Substitutions in a minibinder against LevR

The target was the transcriptional regulatory protein LevR from Eubacteriales, possibly a single domain of it.

Target sequence: MYRIFSKVAGHDQIKLINDSIVKNFSLTRVIDSLTILDSNKIIERIEDGINEFENNQKRKIPNDKKIALYVHLSCMVERLVRQAEIEEYTDLNLLIEEHQSEIKLIKNSFSVIEKSYSVQIPIAEIGYIYNIIYGPIQ

Starting binder sequence: MSEEERREVLSDLALLLRTYRHLIRNPHEFPLPPPVYDKLVESYEELMEIFNSASPEDQRTVRRMMREM

A model of the two together, with the target as the first chain:
Amino acid sequence: MYRIFSKVAGHDQIKLINDSIVKNFSLTRVIDSLTILDSNKIIERIEDGINEFENNQKRKIPNDKKIALYVHLSCMVERLVRQAEIEEYTDLNLLIEEHQSEIKLIKNSFSVIEKSYSVQIPIAEIGYIYNIIYGPIQ
Amino acid sequence: MSEEERREVLSDLALLLRTYRHLIRNPHEFPLPPPVYDKLVESYEELMEIFNSASPEDQRTVRRMMREM
């Protein structure tokens, strides 16, 4: 527990606690459960992929989807490094036929991960990234 | 602190609660290894403890934000 939680009280205490927890929960806690990889490097590479995606479209990814991306992609990189990638995606042929441009953009945007970890992101894994970016959060 | 700063804090809490709840409830769409899923549930429960320690007014605001997002 950070020292700031033990020293802050009242209204300002709630703000400081929430700011610290937001930073820790969205990145550190989930990524620290990954035992092989440097969490700072993973966070940086995912951020690079998100920035590339946003730069290539006139669209910002909403913050809730970004949090979901950090959680999911950290697990995906761990899977890819362990050669345990997800191979199945429901209605994969439909995804490819109807959303080819989005799939290509995702693959290209996250190529920095492929280079940094010497892995390839297979089409089924791209499907789950597609779900986060283009699907509803509720 | 200003009302706007308070709203931003409550919005961040709403964002995390909504997102983690969605991931936990939809494991078929967002598959996670069991240890990671367990950590996500633990993190969600800690966020809920923070929510439960907030005033009733702040709790109502967070719940409203979660419904509107």

All structures and binding outcomes described here were computed, and none was measured.

Round 1. E29→R was checked in silico and looked like a wash. E29, in the binder loop between helices 1 and 2, had only grazed target Y128 and N131. The arginine hydrogen-bonded to the backbone of target N131 and P136, the pose shifted, and binder K39 came to rest against target L34. These new contacts brought no clear predicted gain, and the starting design remained the baseline.

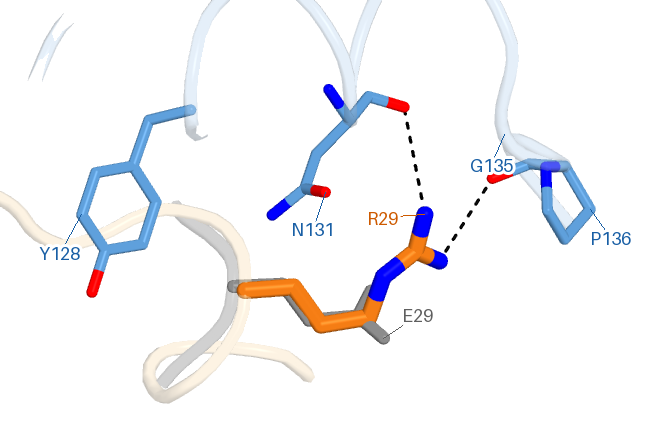
E29→R near target Y128, N131, G135 and P136, with the old side chain in gray, the new one in orange and target residues in blue. Only one of the repeated predictions is pictured each time, with dashes for its possible hydrogen bonds; the text goes by what most predictions agree on, which may be fewer bonds.

Round 2. The L15→N + T19→M variant was predicted to be a weaker binder than the baseline. Both positions lie on binder helix 1, where L15 had rested against target N63, D64 and I67, and T19 against D64 and I67. The variant could not be placed reliably, so its contacts were unknown. Asparagine may have been too polar to cover I67, or methionine too long for the space beside it. Neither was kept.

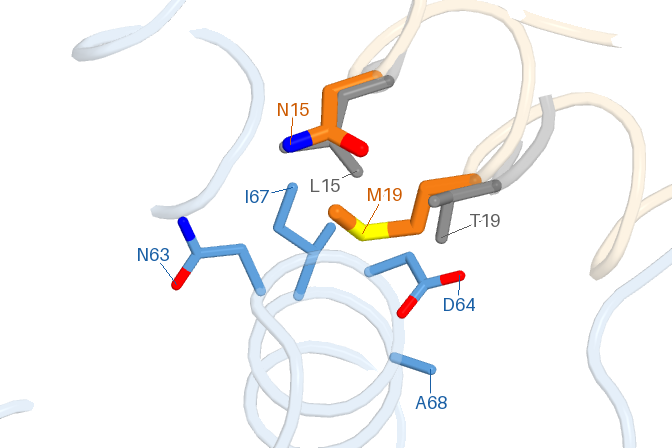
L15→N + T19→M, with the variant laid onto the earlier pose, beside target N63, D64, I67 and A68.

Round 3. The modelled interaction between the target and the R18→V + E29→V variant suffered. R18, on binder helix 1, had formed a salt bridge with target D64 and had both touched target I137 and hydrogen-bonded to its backbone. Valine can supply neither the charge nor a side-chain hydrogen bond. That loss seemed a likelier cause than removing the glancing contact of E29, but the two were not separated and no dependable pose emerged. The baseline stood.

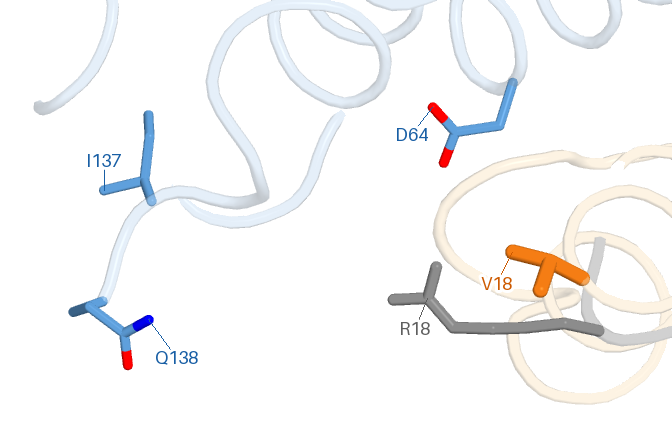
R18→V beside target D64, I137 and Q138.

Round 4. In the V9→L + E29→W variant, the binder's predicted hold on the target was weaker. V9, early in binder helix 1, had lain against target N18, while E29 sat at the margin of target Y128 and N131. Both substitutions added nonpolar bulk that these sites may not have accommodated. With the binding mode uncertain, the contacts could not explain the result, and the pair was dropped.

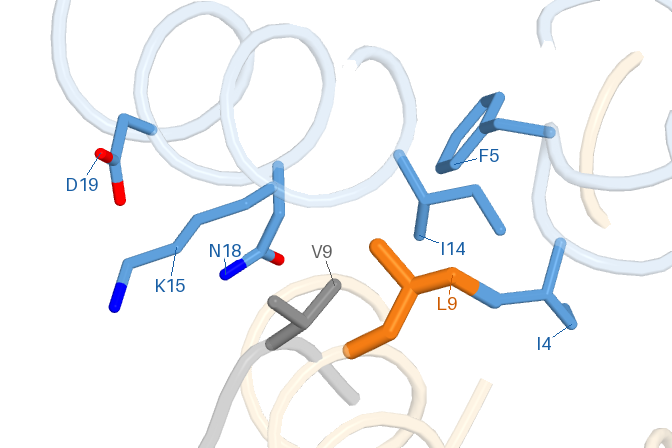
V9→L among target I4, F5, I14, K15, N18 and D19.

Round 5. With R18→W + F30→M, the prediction left the baseline as the better binder of the target. Tryptophan could not reproduce the salt bridge from binder R18 to target D64. In the binder loop, methionine replaced the ring that had leaned on target I132 with a more flexible chain. Either could have been costly, and the variant yielded no trustworthy pose. It was not carried forward.

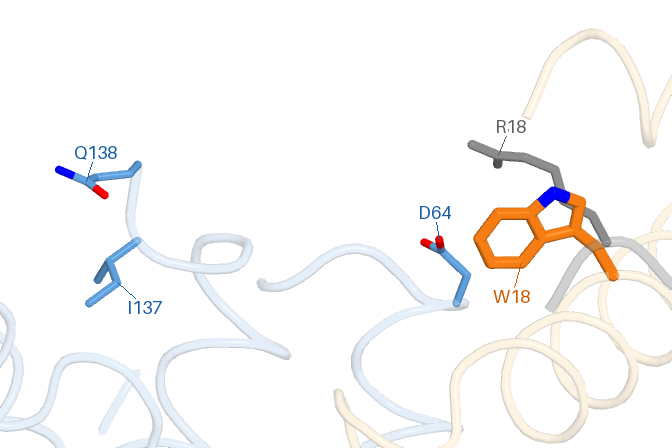
R18→W beside target D64, I137 and Q138.

Round 6. Checked in silico, L15→Y + L23→Y looked like a large downgrade in binding. On binder helix 1, L15 had met target N63, D64 and I67, and L23 had met target A68 and V71. No reliable placement was found for the variant. A plausible reading was that this helix sat too close to the target to admit bulky, rigid rings at one or both positions. Both leucines were retained.

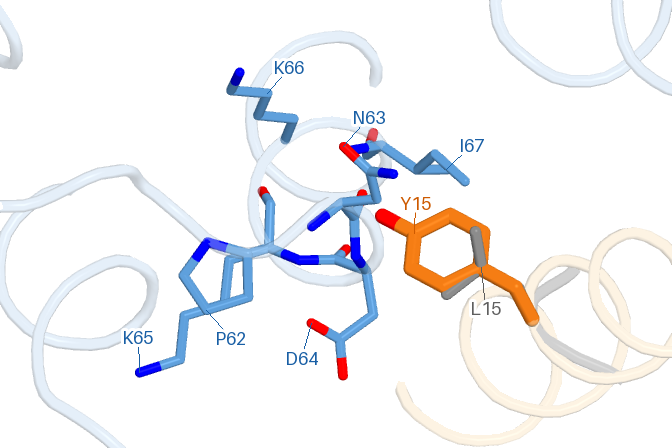
L15→Y, with the variant laid onto the earlier pose, beside target residues P62 to I67.

Round 7. The R6→Q + L15→H variant was computed to bind more weakly than the baseline, and its pose was unresolved. R6, on binder helix 1, had made no lasting contact with the target. Suspicion therefore fell mainly on the polar ring introduced at position 15, where leucine had covered target I67 and its neighbours, although an indirect effect of losing R6 was not excluded. The baseline was unchanged.

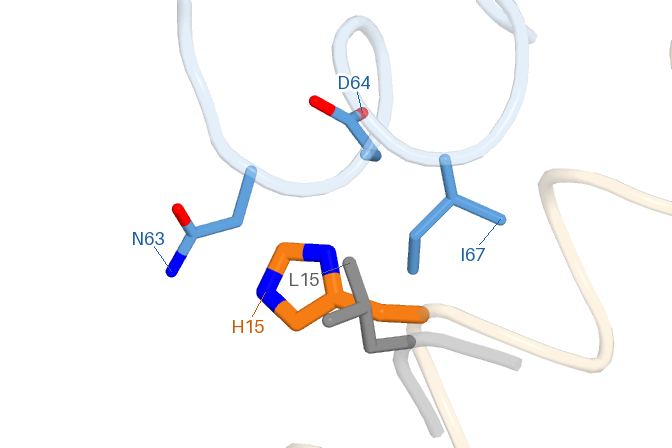
L15→H beside target N63, D64 and I67.

Round 8. The predicted interaction between the target and the T19→V variant benefited greatly. T19, on binder helix 1, had touched target D64 and I67; valine kept these contacts and added A68. Valine has nearly the shape of threonine, with a methyl group in place of the hydroxyl, so it probably suited the nonpolar surface of I67 and A68 without demanding more room. Elsewhere, the backbone of binder E29 hydrogen-bonded to target N131, binder F30 also reached N131, and binder L40 met target L34. Binder L23 and P33 lost their close contacts with target A68 and C75, respectively. This variant became the baseline.

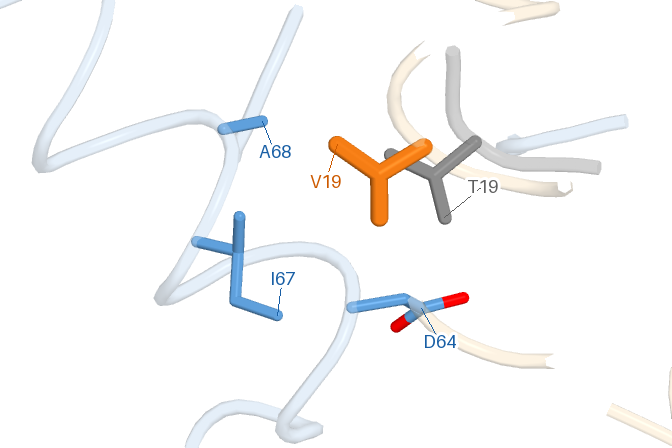
T19→V beside target D64, I67 and A68.

Round 9. In the R21→Q + L47→I variant, the binder's modelled hold on the target was much weaker. In the baseline, R21 on binder helix 1 hydrogen-bonded to the backbone of target Q138, and L47 on binder helix 2 lay against target F25. Glutamine is shorter and uncharged, while isoleucine branches closer to the backbone and is less favourable in a helix. Either might have disturbed the fit, but the pose was too uncertain to tell. Both were discarded.

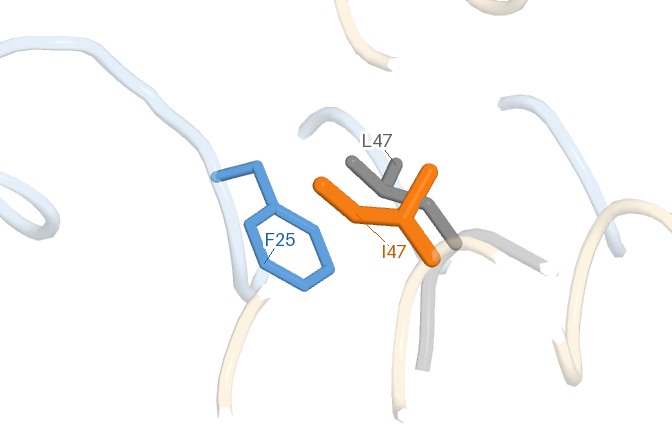
L47→I beside target F25.

Round 10. Given L13→Y + Y20→F, the baseline was expected to remain by far the better binder. On binder helix 1, L13 had contacted target I21 and Y20 had contacted target F25. The substitutions put a larger ring at the first site and removed a hydroxyl from the second. The variant had no well-defined pose, so crowding at position 13 could not be distinguished from a need for that hydroxyl. The baseline was kept.

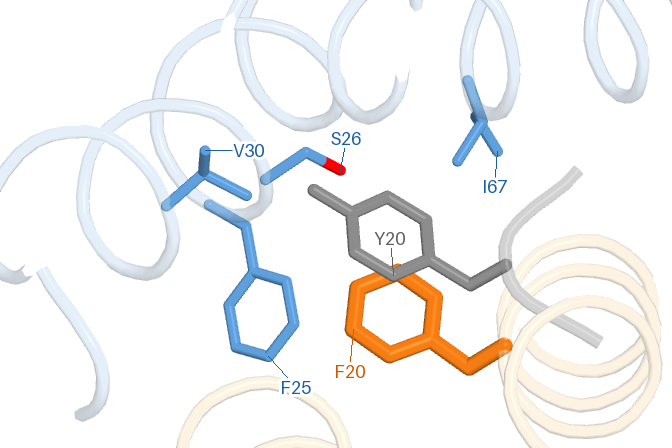
Y20→F near target F25, S26, V30 and I67.

Round 11. R18→N + L47→W was checked in silico and looked like a downgrade. Binder N18 made no consistent target contact, giving up the arginine's links to target D64 and I137. Binder W47 hydrogen-bonded to target S33, whereas the leucine had lain against F25, and the binder as a whole adopted a different pose. The new bond apparently did not make up for the contacts surrendered, and the variant was set aside.

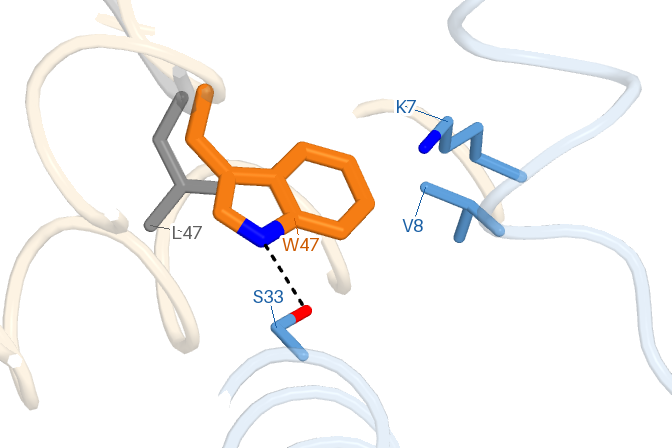
L47→W, with the old binder laid onto the new pose, near target K7, V8 and S33.

Round 12. The P35→R variant was predicted to differ little from the baseline in binding. P35, at the start of binder helix 2, had no persistent target contact, and the arginine reached the backbone of target L34 with a hydrogen bond. Such a bond from a flexible side chain may gain little over bonding to water. Proline was retained.

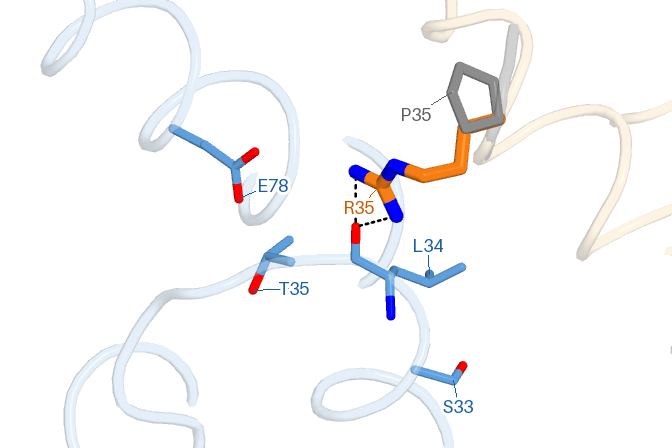
P35→R near target S33, L34, T35 and E78.

Round 13. The computed interaction between the target and the S53→D + D58→Y variant suffered badly. Position 53, on binder helix 2, kept its backbone hydrogen bond to target Q13. On binder helix 3, D58 had only brushed target I14, whereas the tyrosine settled against Q13 and I14, and the backbone of binder S55 also bonded to Q13. However, binder E46 lost its hydrogen bond to target N24 and its contact with F25. The gains at one end may have pulled helix 2 out of position, though the contacts did not readily explain so large a decline. Neither substitution was kept.

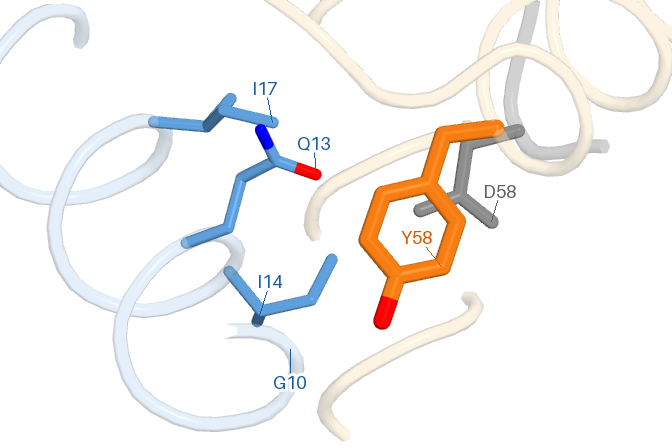
D58→Y near target G10, Q13, I14 and I17.

Round 14. In the R21→Y + E29→L variant, the binder's predicted hold was far weaker. Binder Y21 only skimmed target Q138, losing the arginine's hydrogen bond. Binder L29 made marginal contact with target Y128 and N131, and the backbone bond from this position to N131 disappeared. Binder F30, L32 and L40 also parted from target N131, C75 and L34, respectively. This suggested that the loop had loosened, though either substitution could have been responsible. The baseline stood.

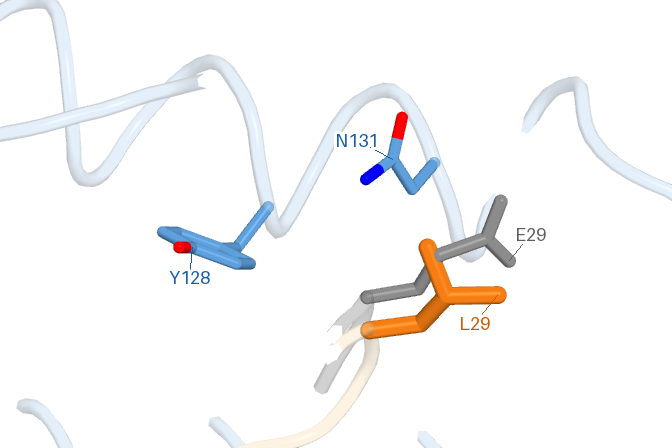
E29→L beside target Y128 and N131.

Round 15. With E29→R + P33→L, the baseline was outperformed as a predicted binder of the target. In the binder loop, R29 hydrogen-bonded to the backbone of target P136, replacing the earlier bond to N131. P33 had scarcely reached target C75 and R79, whereas leucine sat against C75 and E78, probably because its nonpolar side chain extends further. The pose shifted: binder Y20, H22 and L23 gained contact with target V30, Q138 and A68, while binder V9, L10 and L16 left target I17, I14 and I21, each respectively. E29→R alone had been neutral in round 1, which hinted at a role for the leucine, but that test preceded T19→V and P33→L was never examined alone. Both substitutions entered the baseline.

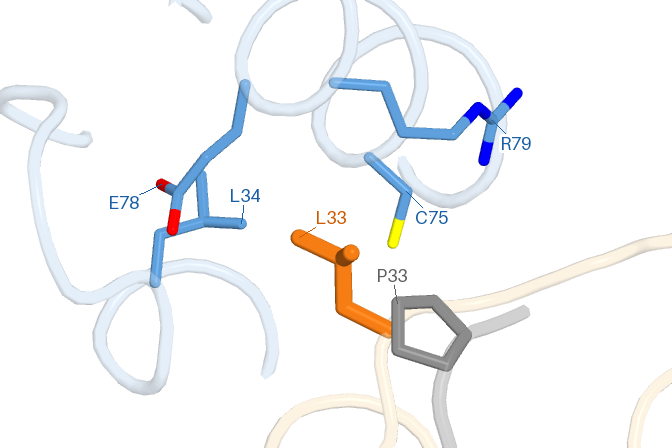
P33→L near target L34, C75, E78 and R79.

Round 16. Checked in silico, H22→L + R29→I looked like a downgrade in binding. H22, on binder helix 1, had touched target I137 and Q138, and leucine retained only I137. Binder I29 lay against target N131 and I132 but lost the hydrogen bond to P136. The pose shifted, restoring the V9, L10 and L16 contacts lost in round 15, while binder L15 left target N63, R18 lost its bond to the I137 backbone, and Y20 left V30. The target's C-terminal stretch thus seemed better served by polar partners. The pair was not adopted.

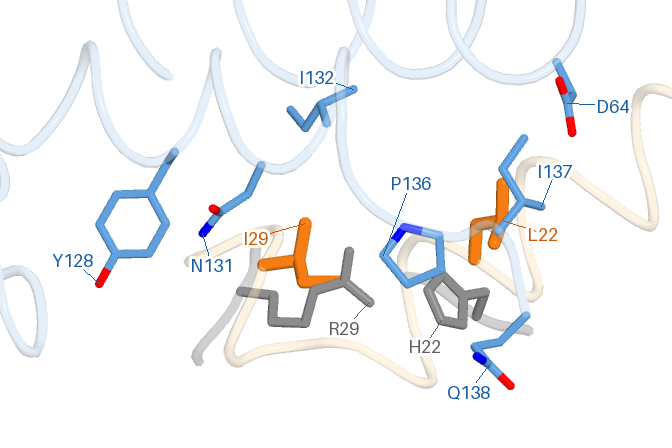
H22→L + R29→I near target D64, N131, I132, P136, I137 and Q138.

Round 17. The L23→M + S43→E variant was predicted to be a stronger binder than the baseline. On binder helix 1, methionine preserved the leucine's contacts with target A68 and V71. On binder helix 2, S43 had lain at the fringe of target R29 and V30. The longer, negatively charged glutamate formed a salt bridge with target R29, hydrogen-bonded to S26 and rested against S26 and V30. As the pose shifted, binder D12 and Y20 hydrogen-bonded to target S20 and S26, respectively, and binder L16 met target K23. Binder M1 lost target K15, and the P35 backbone lost a bond to target S33. The glutamate offered the more evident explanation, but its effect was not isolated. Both substitutions were carried forward.

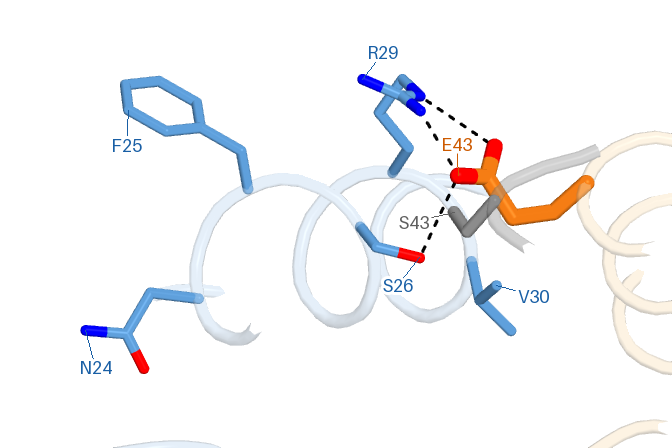
S43→E near target N24, F25, S26, R29 and V30.

The best design overall was that of round 17, carrying T19→V + L23→M + E29→R + P33→L + S43→E. It was predicted to bind far better than the starting design, and its interface was modelled with confidence.

Final binder sequence: MSEEERREVLSDLALLLRVYRHMIRNPHRFPLLPPVYDKLVEEYEELMEIFNSASPEDQRTVRRMMREM

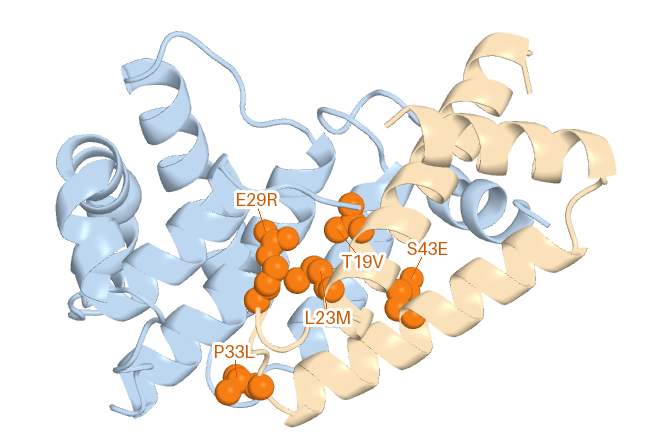
The whole final complex, with the target in pale blue, the binder in pale orange and side chains that differ from the start as orange spheres.

Overall, the predictions favored an aliphatic face on binder helix 1, with L15, V19 and M23 covering the target from N63 to V71. Valine at 19 was the only substitution to improve predicted binding by itself. They also favored nonpolar residues at binder positions 30 to 33, with F30 against target I132, P31 against H72, I86 and Y128, and L32 and L33 around C75. Around this core, the preferred design placed charged or polar side chains where the target offered partners: binder R18 with target D64 and the I137 backbone, H22 with I137 and Q138, R29 with the N131 and P136 backbone, E43 with target R29 and S26, Y20 with S26, and D12 with S20 and K23.

The predictions disfavored variants with polar or aromatic residues at binder position 15, tyrosine at 23, nonpolar residues at 29, or replacements of R18, R21 or L47. All of these were tested in pairs, so the individual liabilities remain inferences. Added peripheral contacts, such as those from positions 35 and 58, did not by themselves signal stronger predicted binding.